# Fitting an antibody to a DUF2171 protein

Our target is a DUF2171 domain-containing protein from Myxococcia.

Target sequence: MQAMIEKATIGDHVFLEDGGEEIGAVRQIQRTELVIYVEGAGDFTIPHDAVRAVHYGKVVLDANKLEPRVLSAAQAAHANEINENAPDRPETD

Starting antibody Fv, numbered sequentially along each chain: VH: QVQLVESGGGLVKPGGSLRLSCAASGFTFSNYSMSWVRQAPGKGLEWVGRILNKGYRYTTDYAAPVKGRFTFSRDDSKNTLYLQMSSLKTEDTALYYCTTDRRIRGRFHRYLDYWGQGTLVTVSS VL: DIQMTQSPSSLSASVGDRVTITCRASQSISDYLNWYQQKPGKAPKFLIYATSNLAGGVPSRFRGSGSGTDFTLTISSLQPEDFATYYCQQVLFFLGTFGQGTKVEIK

Computed backbone of the complex, before any changes:
């Protein structure tokens, strides 16, 4: 559990599930906790037991061990991405 | 089709205030987060800050040099972005661009997609 | 704060040349890097997002690469319309710091 946090690096992409959408990035790595940044919501301190995996510049969290406010922030980030869904190429307008 | 038009630039003395506007058209403004970027004459680009859309409760992020002196706001019913500047300094002299600040689908990554032509702010005695 | 340093500050090149511009971050920014092109008297144009992904309509002669702290923009065969100033931008977290720019001039 603590060894998994030791593999994390500042800037690692943060996910709620393998192969899912990114919800934020690692801001700080503390002794027993991970601080993540979620866009639009700020920083959240994540207990070490909520880290399910760390590999290849990615951190996967266990949603069942997160506080509701973290889950709400992640859902809002995803919903706002959908609302910002516009074509990538302006000349096709 | 997408158009961003900045206005409100001008000459102002140090310590003064100025309000910039950015009129948007050709897209659903309320769905987009927006940034301001400035460029001093003959110099490079400097990100000034961002105001997120309503879904993010209009959260703002400011670059350190302007924090506490600049305030972003937006009026989605008028498709207009605002930059209120106060306590202006000579180093604030620049061409000010408004930009759309878009997020890559499925990733925590933003980029500045559409740009206006800029409005010039000159802070001089 | 994350500092972005571009190299070189300027370069002279001929049409058809291969041009390489580097961007270095003061700390790892993973792949959170964009590139922009600005011609004199014009607003910047979005070129590349997330290190290597070309924006729509950008010619395939542009290529971005790198990760962590070291990033490169390459133009494989320089065209007359490519003479411009190029900026990298890190976007890790809510900070959007630009590099100081690299001016590509006609030799």
């Amino acid at each position: 559990m603590q060894a998994m946090i030791e593999k994390a690096t500042i800037g690692d992409h943060v996910f709620l599930e393998d192969g899912g959408e990114e919800i934020g990035a690692v801001r700080q790595i503390q002794r027993t906790e991970l601080v993540i940044y979620v866009e639009g919501a700020g920083d959240f301190t994540i207990p070490h037991d909520a880290v399910r995996a760390v590999h290849y510049g990615k951190v996967v969290l266990d949603a069942n061990k997160l506080e509701p406010r973290v889950l709400s922030a992640a859902q809002a980030a995803h919903a706002n991405e959908i609302n910002e869904n516009a074509p990538d190429r302006p000349e096709t307008d | 089709q997408v158009q961003l038009v900045e206005s409100g630039g001008g000459l102002v003395k140090p310590g003064g205030s100025l309000r910039l506007s950015c009129a948007a058209s050709g897209f659903t403004f309320s769905n987009y987060s927006m940034s301001w970027v400035r460029q001093a004459p003959g110099k490079g680009l400097e990100w000034v800050g961002r105001i997120l859309n309503k879904g993010y409760r209009y959260t703002t992020d400011y670059a350190a040099p302007v924090k506490g002196r600049f305030t972003f706001s937006r009026d989605d019913s008028k498709n207009t972005l605002y930059l209120q500047m106060s306590s202006l300094k000579t180093e604030d002299t620049a061409l000010y661009y408004c930009t759309t600040d878009r997020r890559i689908r499925g990733r925590f990554h933003r980029y500045l997609d559409y740009w206006g032509q800029g409005t010039l702010v000159t802070v001089s005695s | 704060d994350i500092q972005m340093t571009q190299s070189p500050s300027s370069l002279s090149a001929s049409v058809g040349d291969r041009v390489t511009i580097t961007c270095r971050a003061s700390q790892s920014i993973s792949d959170y890097l964009n590139w922009y092109q600005q011609k004199p008297g014009k607003a910047p144009k979005f070129l590349i997002y997330a290190t290597s992904n070309l924006a729509g309509g950008v010619p395939s002669r542009f290529r971005g690469s790198g990760s962590g702290t070291d990033f490169t923009l390459t133009i494989s065969s320089l065209q007359p319309e490519d003479f411009a100033t190029y900026y990298c931008q890190q976007v890790l977290f809510f900070l959007g710091t630009f590099g100081q720019g690299t001016k590509v001039e006609i030799k």

Every structure and binding outcome here is computed rather than measured.

## The heavy-chain loops

We begin with heavy Y32H, S33Q and G106S plus light G56M, and predicted binding stays about where it was. The pose shifts: heavy Gln33 hydrogen-bonds to target Glu81 instead of Glu84, while heavy Ser106 loses glycine's backbone bonds to target Glu22 and Glu81. The other two only graze the target. The start remains our working design.

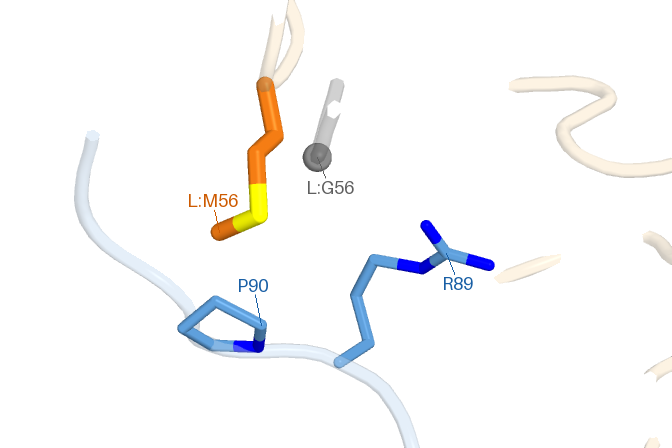
Light G56M near target Arg89 and Pro90, with the old side chain gray, the new one orange and target residues blue. Dashes in these pictures mark polar contacts in a single prediction; the discussion ignores those that don't recur across predictions.

Following heavy N53S, modelled binding is essentially unaltered. Serine keeps asparagine's hydrogen bond to target Glu84, so either small polar group seems to serve. We keep asparagine.

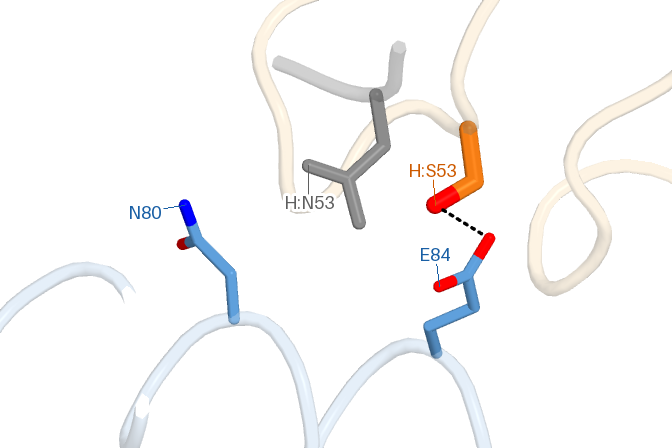
Heavy N53S beside target Asn80 and Glu84.

Against the working design, heavy G55K likely loses on binding. Glycine's backbone bonds to target Asn80; with lysine, no reliable complex emerges. Perhaps this loop needs glycine's compactness or backbone freedom.

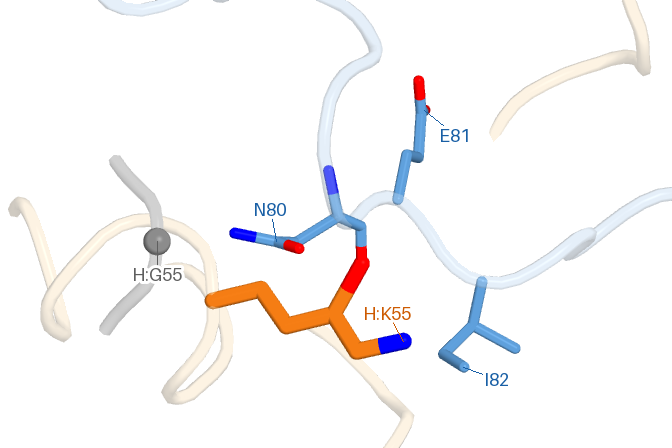
Heavy G55K with target Asn80, Glu81 and Ile82.

Heavy R102K likely leaves complex formation unaffected. Arginine's salt bridge to target Asp88 and its contacts with Ala86 disappear, but heavy Tyr32 picks up Asp88, possibly compensating. Arginine stays.

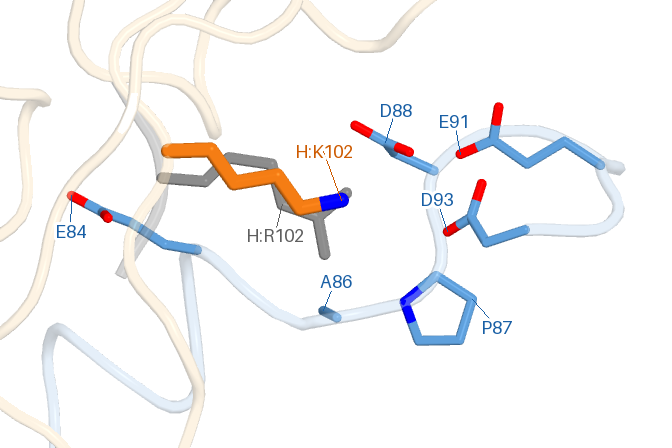
Heavy R102K near target Ala86 and Asp88.

Here we examine heavy S33G, and predicted binding hardly moves. The hydrogen bond to target Glu84 goes, while heavy Arg103 gains a salt bridge to target Glu81. Serine looks dispensable, though we retain it.

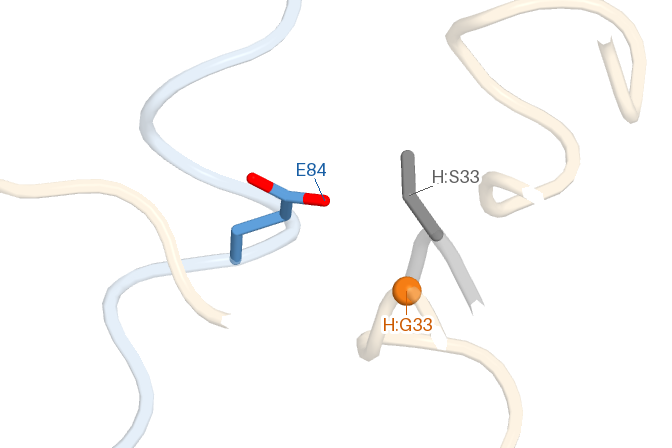
Heavy S33G beside target Glu84.

Now, when it comes to heavy N31R, expected binding holds level. Asparagine rests against target Asn83; arginine merely brushes it and Glu84, forming no salt bridge. The working design stands.

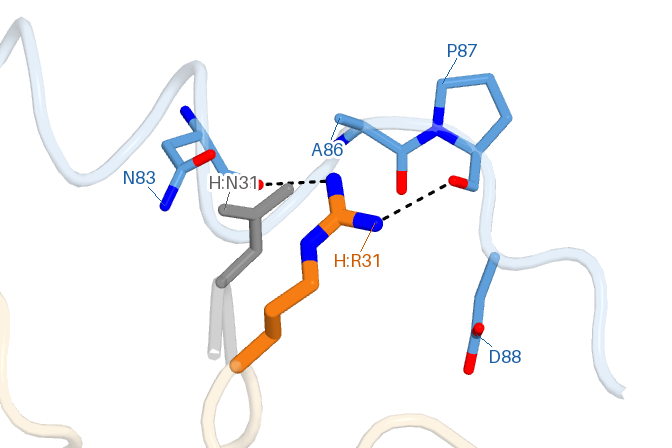
Heavy N31R near target Asn83 and Asp88.

## CDR-H3 and the light-chain aromatics

Following heavy G55S with light Y49R and L92S, predicted binding is reduced. No dependable pose shows what becomes of heavy Gly55's bond to target Asn80 or light Leu92's packing on target Gly11. Replacing that heavy glycine is again a suspect, though this step doesn't isolate it.

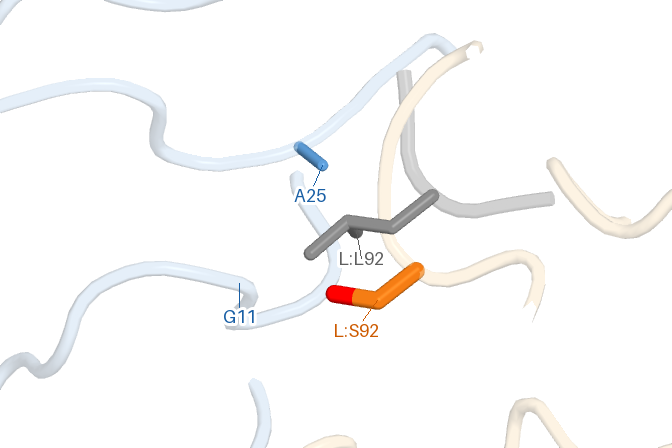
Light L92S beside target Gly11 and Ala25.

Against the working design, heavy I104R likely wins on binding. Isoleucine grazes target Glu81, and arginine finds no lasting partner. The pose shifts, however: heavy Arg50 forms a salt bridge with target Glu39, while heavy Phe108 loses some contacts. Positive charge may suit these acidic surroundings, but the benefit looks indirect. We carry it forward.

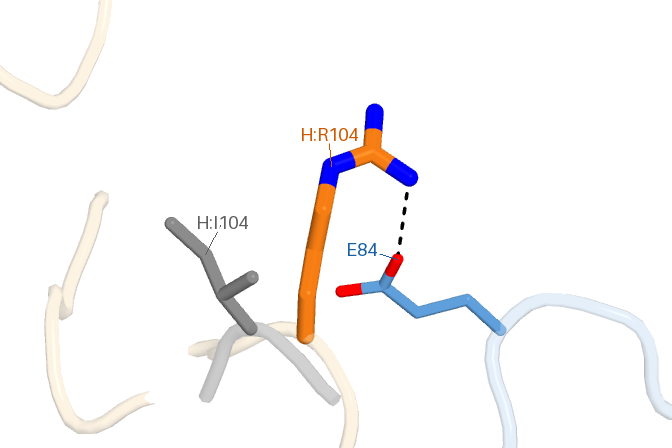
Heavy I104R near target Glu84.

Heavy Y114H with light Y32L and F93I likely disfavors complex formation strongly, and no trustworthy pose remains. Consider what we remove. Heavy Tyr114 bonds to target Arg89, light Tyr32 bonds to target His13 and Glu22, and light Phe93 covers target Ile10, Ala25 through Arg27, and Tyr37. Aliphatic side chains may replace those light-chain rings poorly.

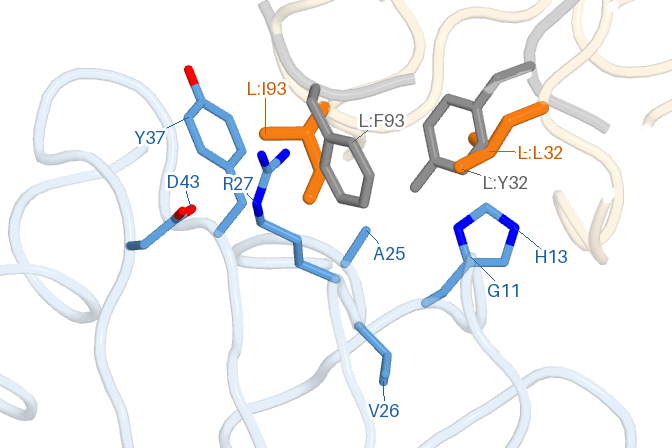
Light F93I and Y32L facing target His13, Ala25 and Tyr37.

Here we examine heavy Y32F with light Y32Q and F93D. Predicted binding is sharply diminished, again without a credible pose. Heavy Phe32 lacks the hydroxyl for bonding to target Arg89, both light-chain rings go, and aspartate puts charge against a largely nonpolar patch. Any of these could contribute.

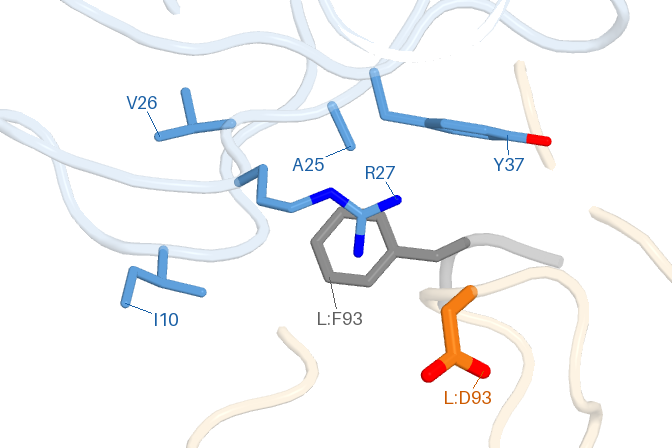
Light F93D, laid onto the earlier design's pose, with target Ile10, Val26 and Tyr37.

Now, with heavy R102Y and Y114R plus light F93Y, modelled binding gets worse. Heavy Tyr102 packs against target Arg89, removing a like-charge encounter, but heavy Arg114 loses its predecessor's bond to that residue. Light Tyr93 bonds to target Val26's backbone yet gives up Ile10 and Ala25. Even keeping a ring doesn't preserve the whole fit.

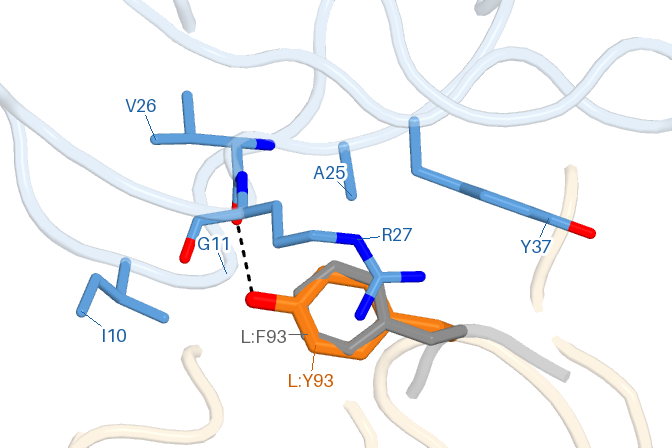
Light F93Y against target Ala25, Val26, Arg27 and Tyr37.

Following heavy R104Y, G106M and F108Y with light Y32R, predicted binding is about the same. Heavy Tyr104 only skims the target, and heavy Met106 adds packing on target Glu21. Heavy Tyr108 gains a backbone bond to target Glu22 but covers less surface. Light Arg32 keeps hold of target His13 and forms a salt bridge with Glu22, plausibly standing in for tyrosine. We adopt none of them.

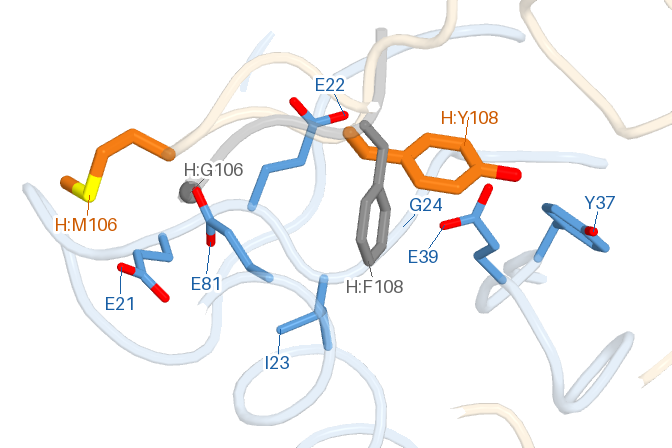
Heavy F108Y and G106M near target Glu21, Glu22, Glu39 and Glu81.

Against the working design, heavy N31R and N53P with light F94L likely loses heavily on binding. No convincing pose forms. N31R alone was neutral earlier, so suspicion falls on proline constraining the heavy loop, or on losing light Phe94's ring against target Tyr37.

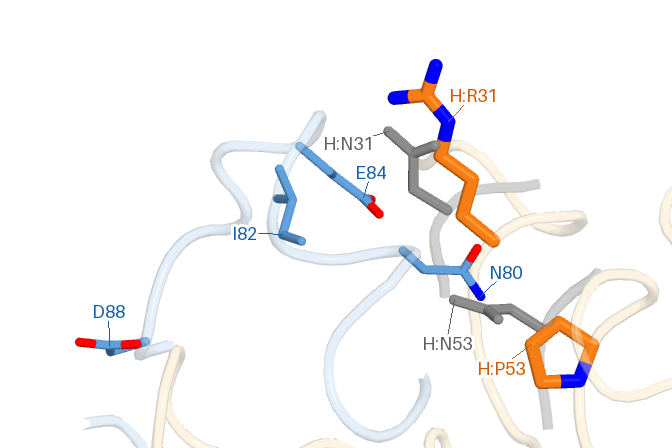
Heavy N31R and N53P near target Asn80, Ile82 and Glu84.

## In and around the central contact patch

Heavy D101I with light A55G and G96W likely favors complex formation. None of these positions steadily touches the target, before or after, so direct contacts don't explain it. Heavy Phe108 regains target Glu22's hydrogen bond and packing on Ala25 and Tyr37, although some polar links to Glu39 and Asp88 vanish. The loops may be better supported. All three swaps join the working design.

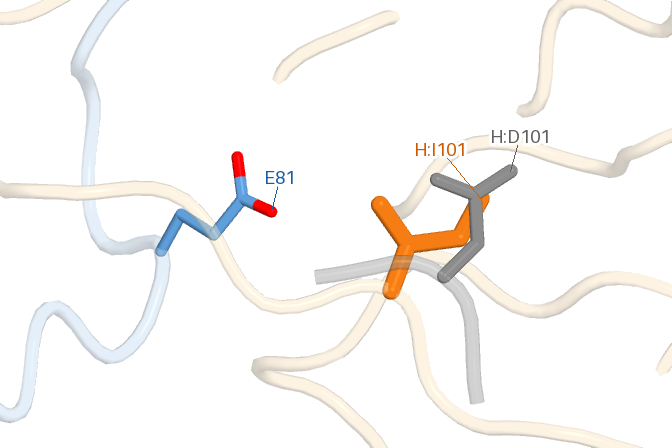
Heavy D101I near target Glu81.

Here we examine light L92I, and predicted binding is enhanced. Leucine only skims target Gly11 and Ala25, whereas isoleucine settles against Gly11. The pose shifts, and heavy Arg105 gains a backbone bond to target Glu84. Branching nearer the backbone may fit this spot better. We keep it.

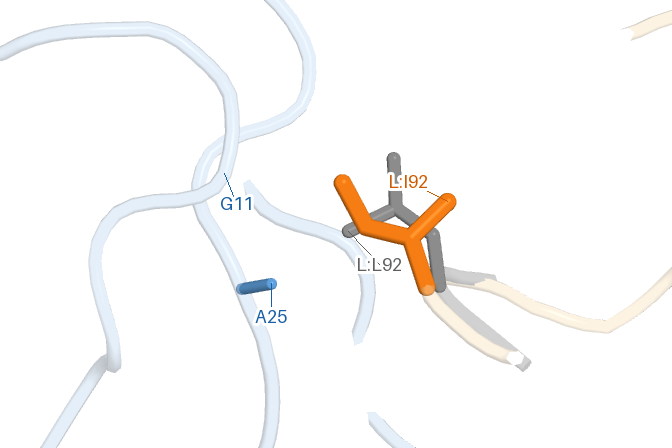
Light L92I beside target Gly11 and Ala25.

Now, when it comes to heavy Y56M, R102L and D113A with light D31N, expected binding gets better. Flexible heavy Met56 adds target Gly40 to tyrosine's contacts with Glu39 and Ala77. Heavy Leu102 trades a bond to target Glu84's backbone for packing on Asp88, and heavy Ala113 surrenders a salt bridge to target Arg89. Light Asn31 still bonds to target His13. Shedding two carboxylates near an acidic target may help, but the swaps share the credit and advance together.

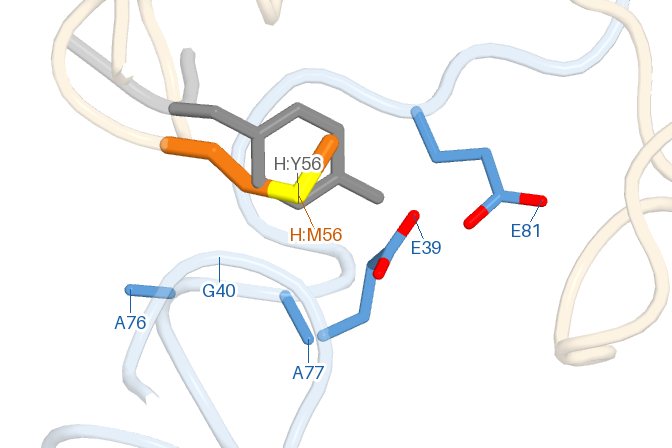
Heavy Y56M against target Glu39, Gly40 and Ala77.

Following heavy R50Q, R105N and Y114I, predicted binding is greatly reduced. Heavy Gln50 loses arginine's salt bridge to target Glu39 and hydrogen bond to Tyr37. As the pose shifts, heavy Asn105 leaves target Glu81 for Glu84, while heavy Ile114 still meets target Pro90. Removing two positive charges opposite glutamates is a plausible cost.

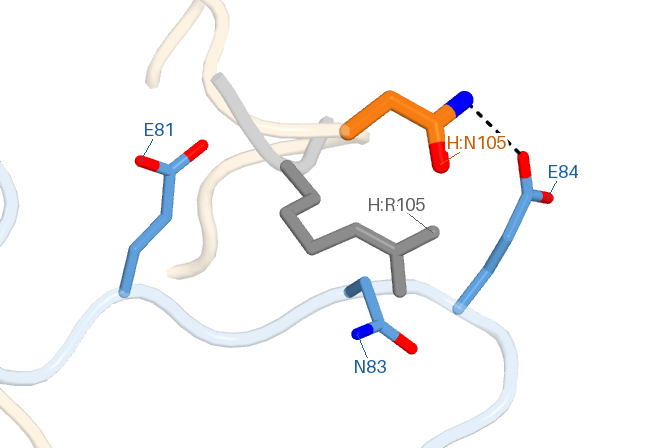
Heavy R105N with target Glu81, Asn83 and Glu84.

Against the working design, heavy F27V and M56Y with light Y32S likely loses by a wide margin. Heavy position 27 stays out of steady contact, and heavy Tyr56 keeps methionine's partners. Light Ser32 still bonds to target His13, but loses tyrosine's backbone bond to Gly11 and its packing on Gly11, His13 and Ala25. That is the most visible loss, though Val27 could also unsettle its own loop.

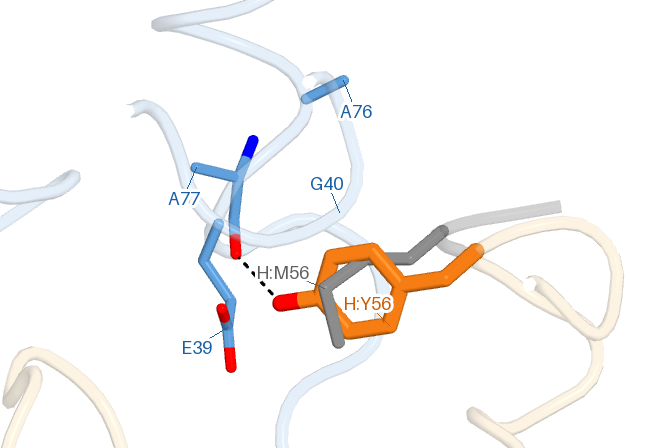
Heavy M56Y against target Glu39, Gly40 and Ala77.

## What this target wants

Our best design carries heavy Y56M, D101I, R102L, I104R and D113A, with light D31N, A55G, L92I and G96W. It is predicted to bind far better than the start, with a confidently modelled interface.

Final sequence: VH: QVQLVESGGGLVKPGGSLRLSCAASGFTFSNYSMSWVRQAPGKGLEWVGRILNKGMRYTTDYAAPVKGRFTFSRDDSKNTLYLQMSSLKTEDTALYYCTTILRRRGRFHRYLAYWGQGTLVTVSS VL: DIQMTQSPSSLSASVGDRVTITCRASQSISNYLNWYQQKPGKAPKFLIYATSNLGGGVPSRFRGSGSGTDFTLTISSLQPEDFATYYCQQVIFFLWTFGQGTKVEIK

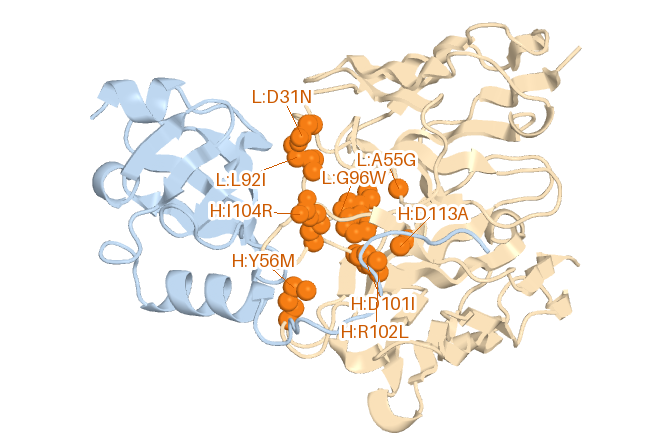
The final complex, target pale blue and binder pale orange, with side chains that differ from the start as orange spheres.

The predictions favor aromatic cover for the target's strands: heavy Phe108 over Glu22 through Ala25, light Phe93 over Ala25 through Arg27, and both, with light Phe94, against Tyr37. Light position 32 seems to need a large side chain that can hydrogen-bond to target His13, meaning tyrosine or possibly arginine. At light 92, isoleucine is preferred to leucine.

They also favor arginines facing the target's glutamates: heavy 50 and 110 at Glu39, and heavy 103 and 105 at Glu81. Nonpolar side chains suit heavy 56 and 102, and positions without steady contact, such as heavy 104, can still matter.

The models argue against replacing heavy Gly55. More tentatively, because these swaps came in groups, they discourage replacing light Phe93 or heavy Tyr114, shrinking light Tyr32, putting proline at heavy 53, or stripping arginines from the acidic patch.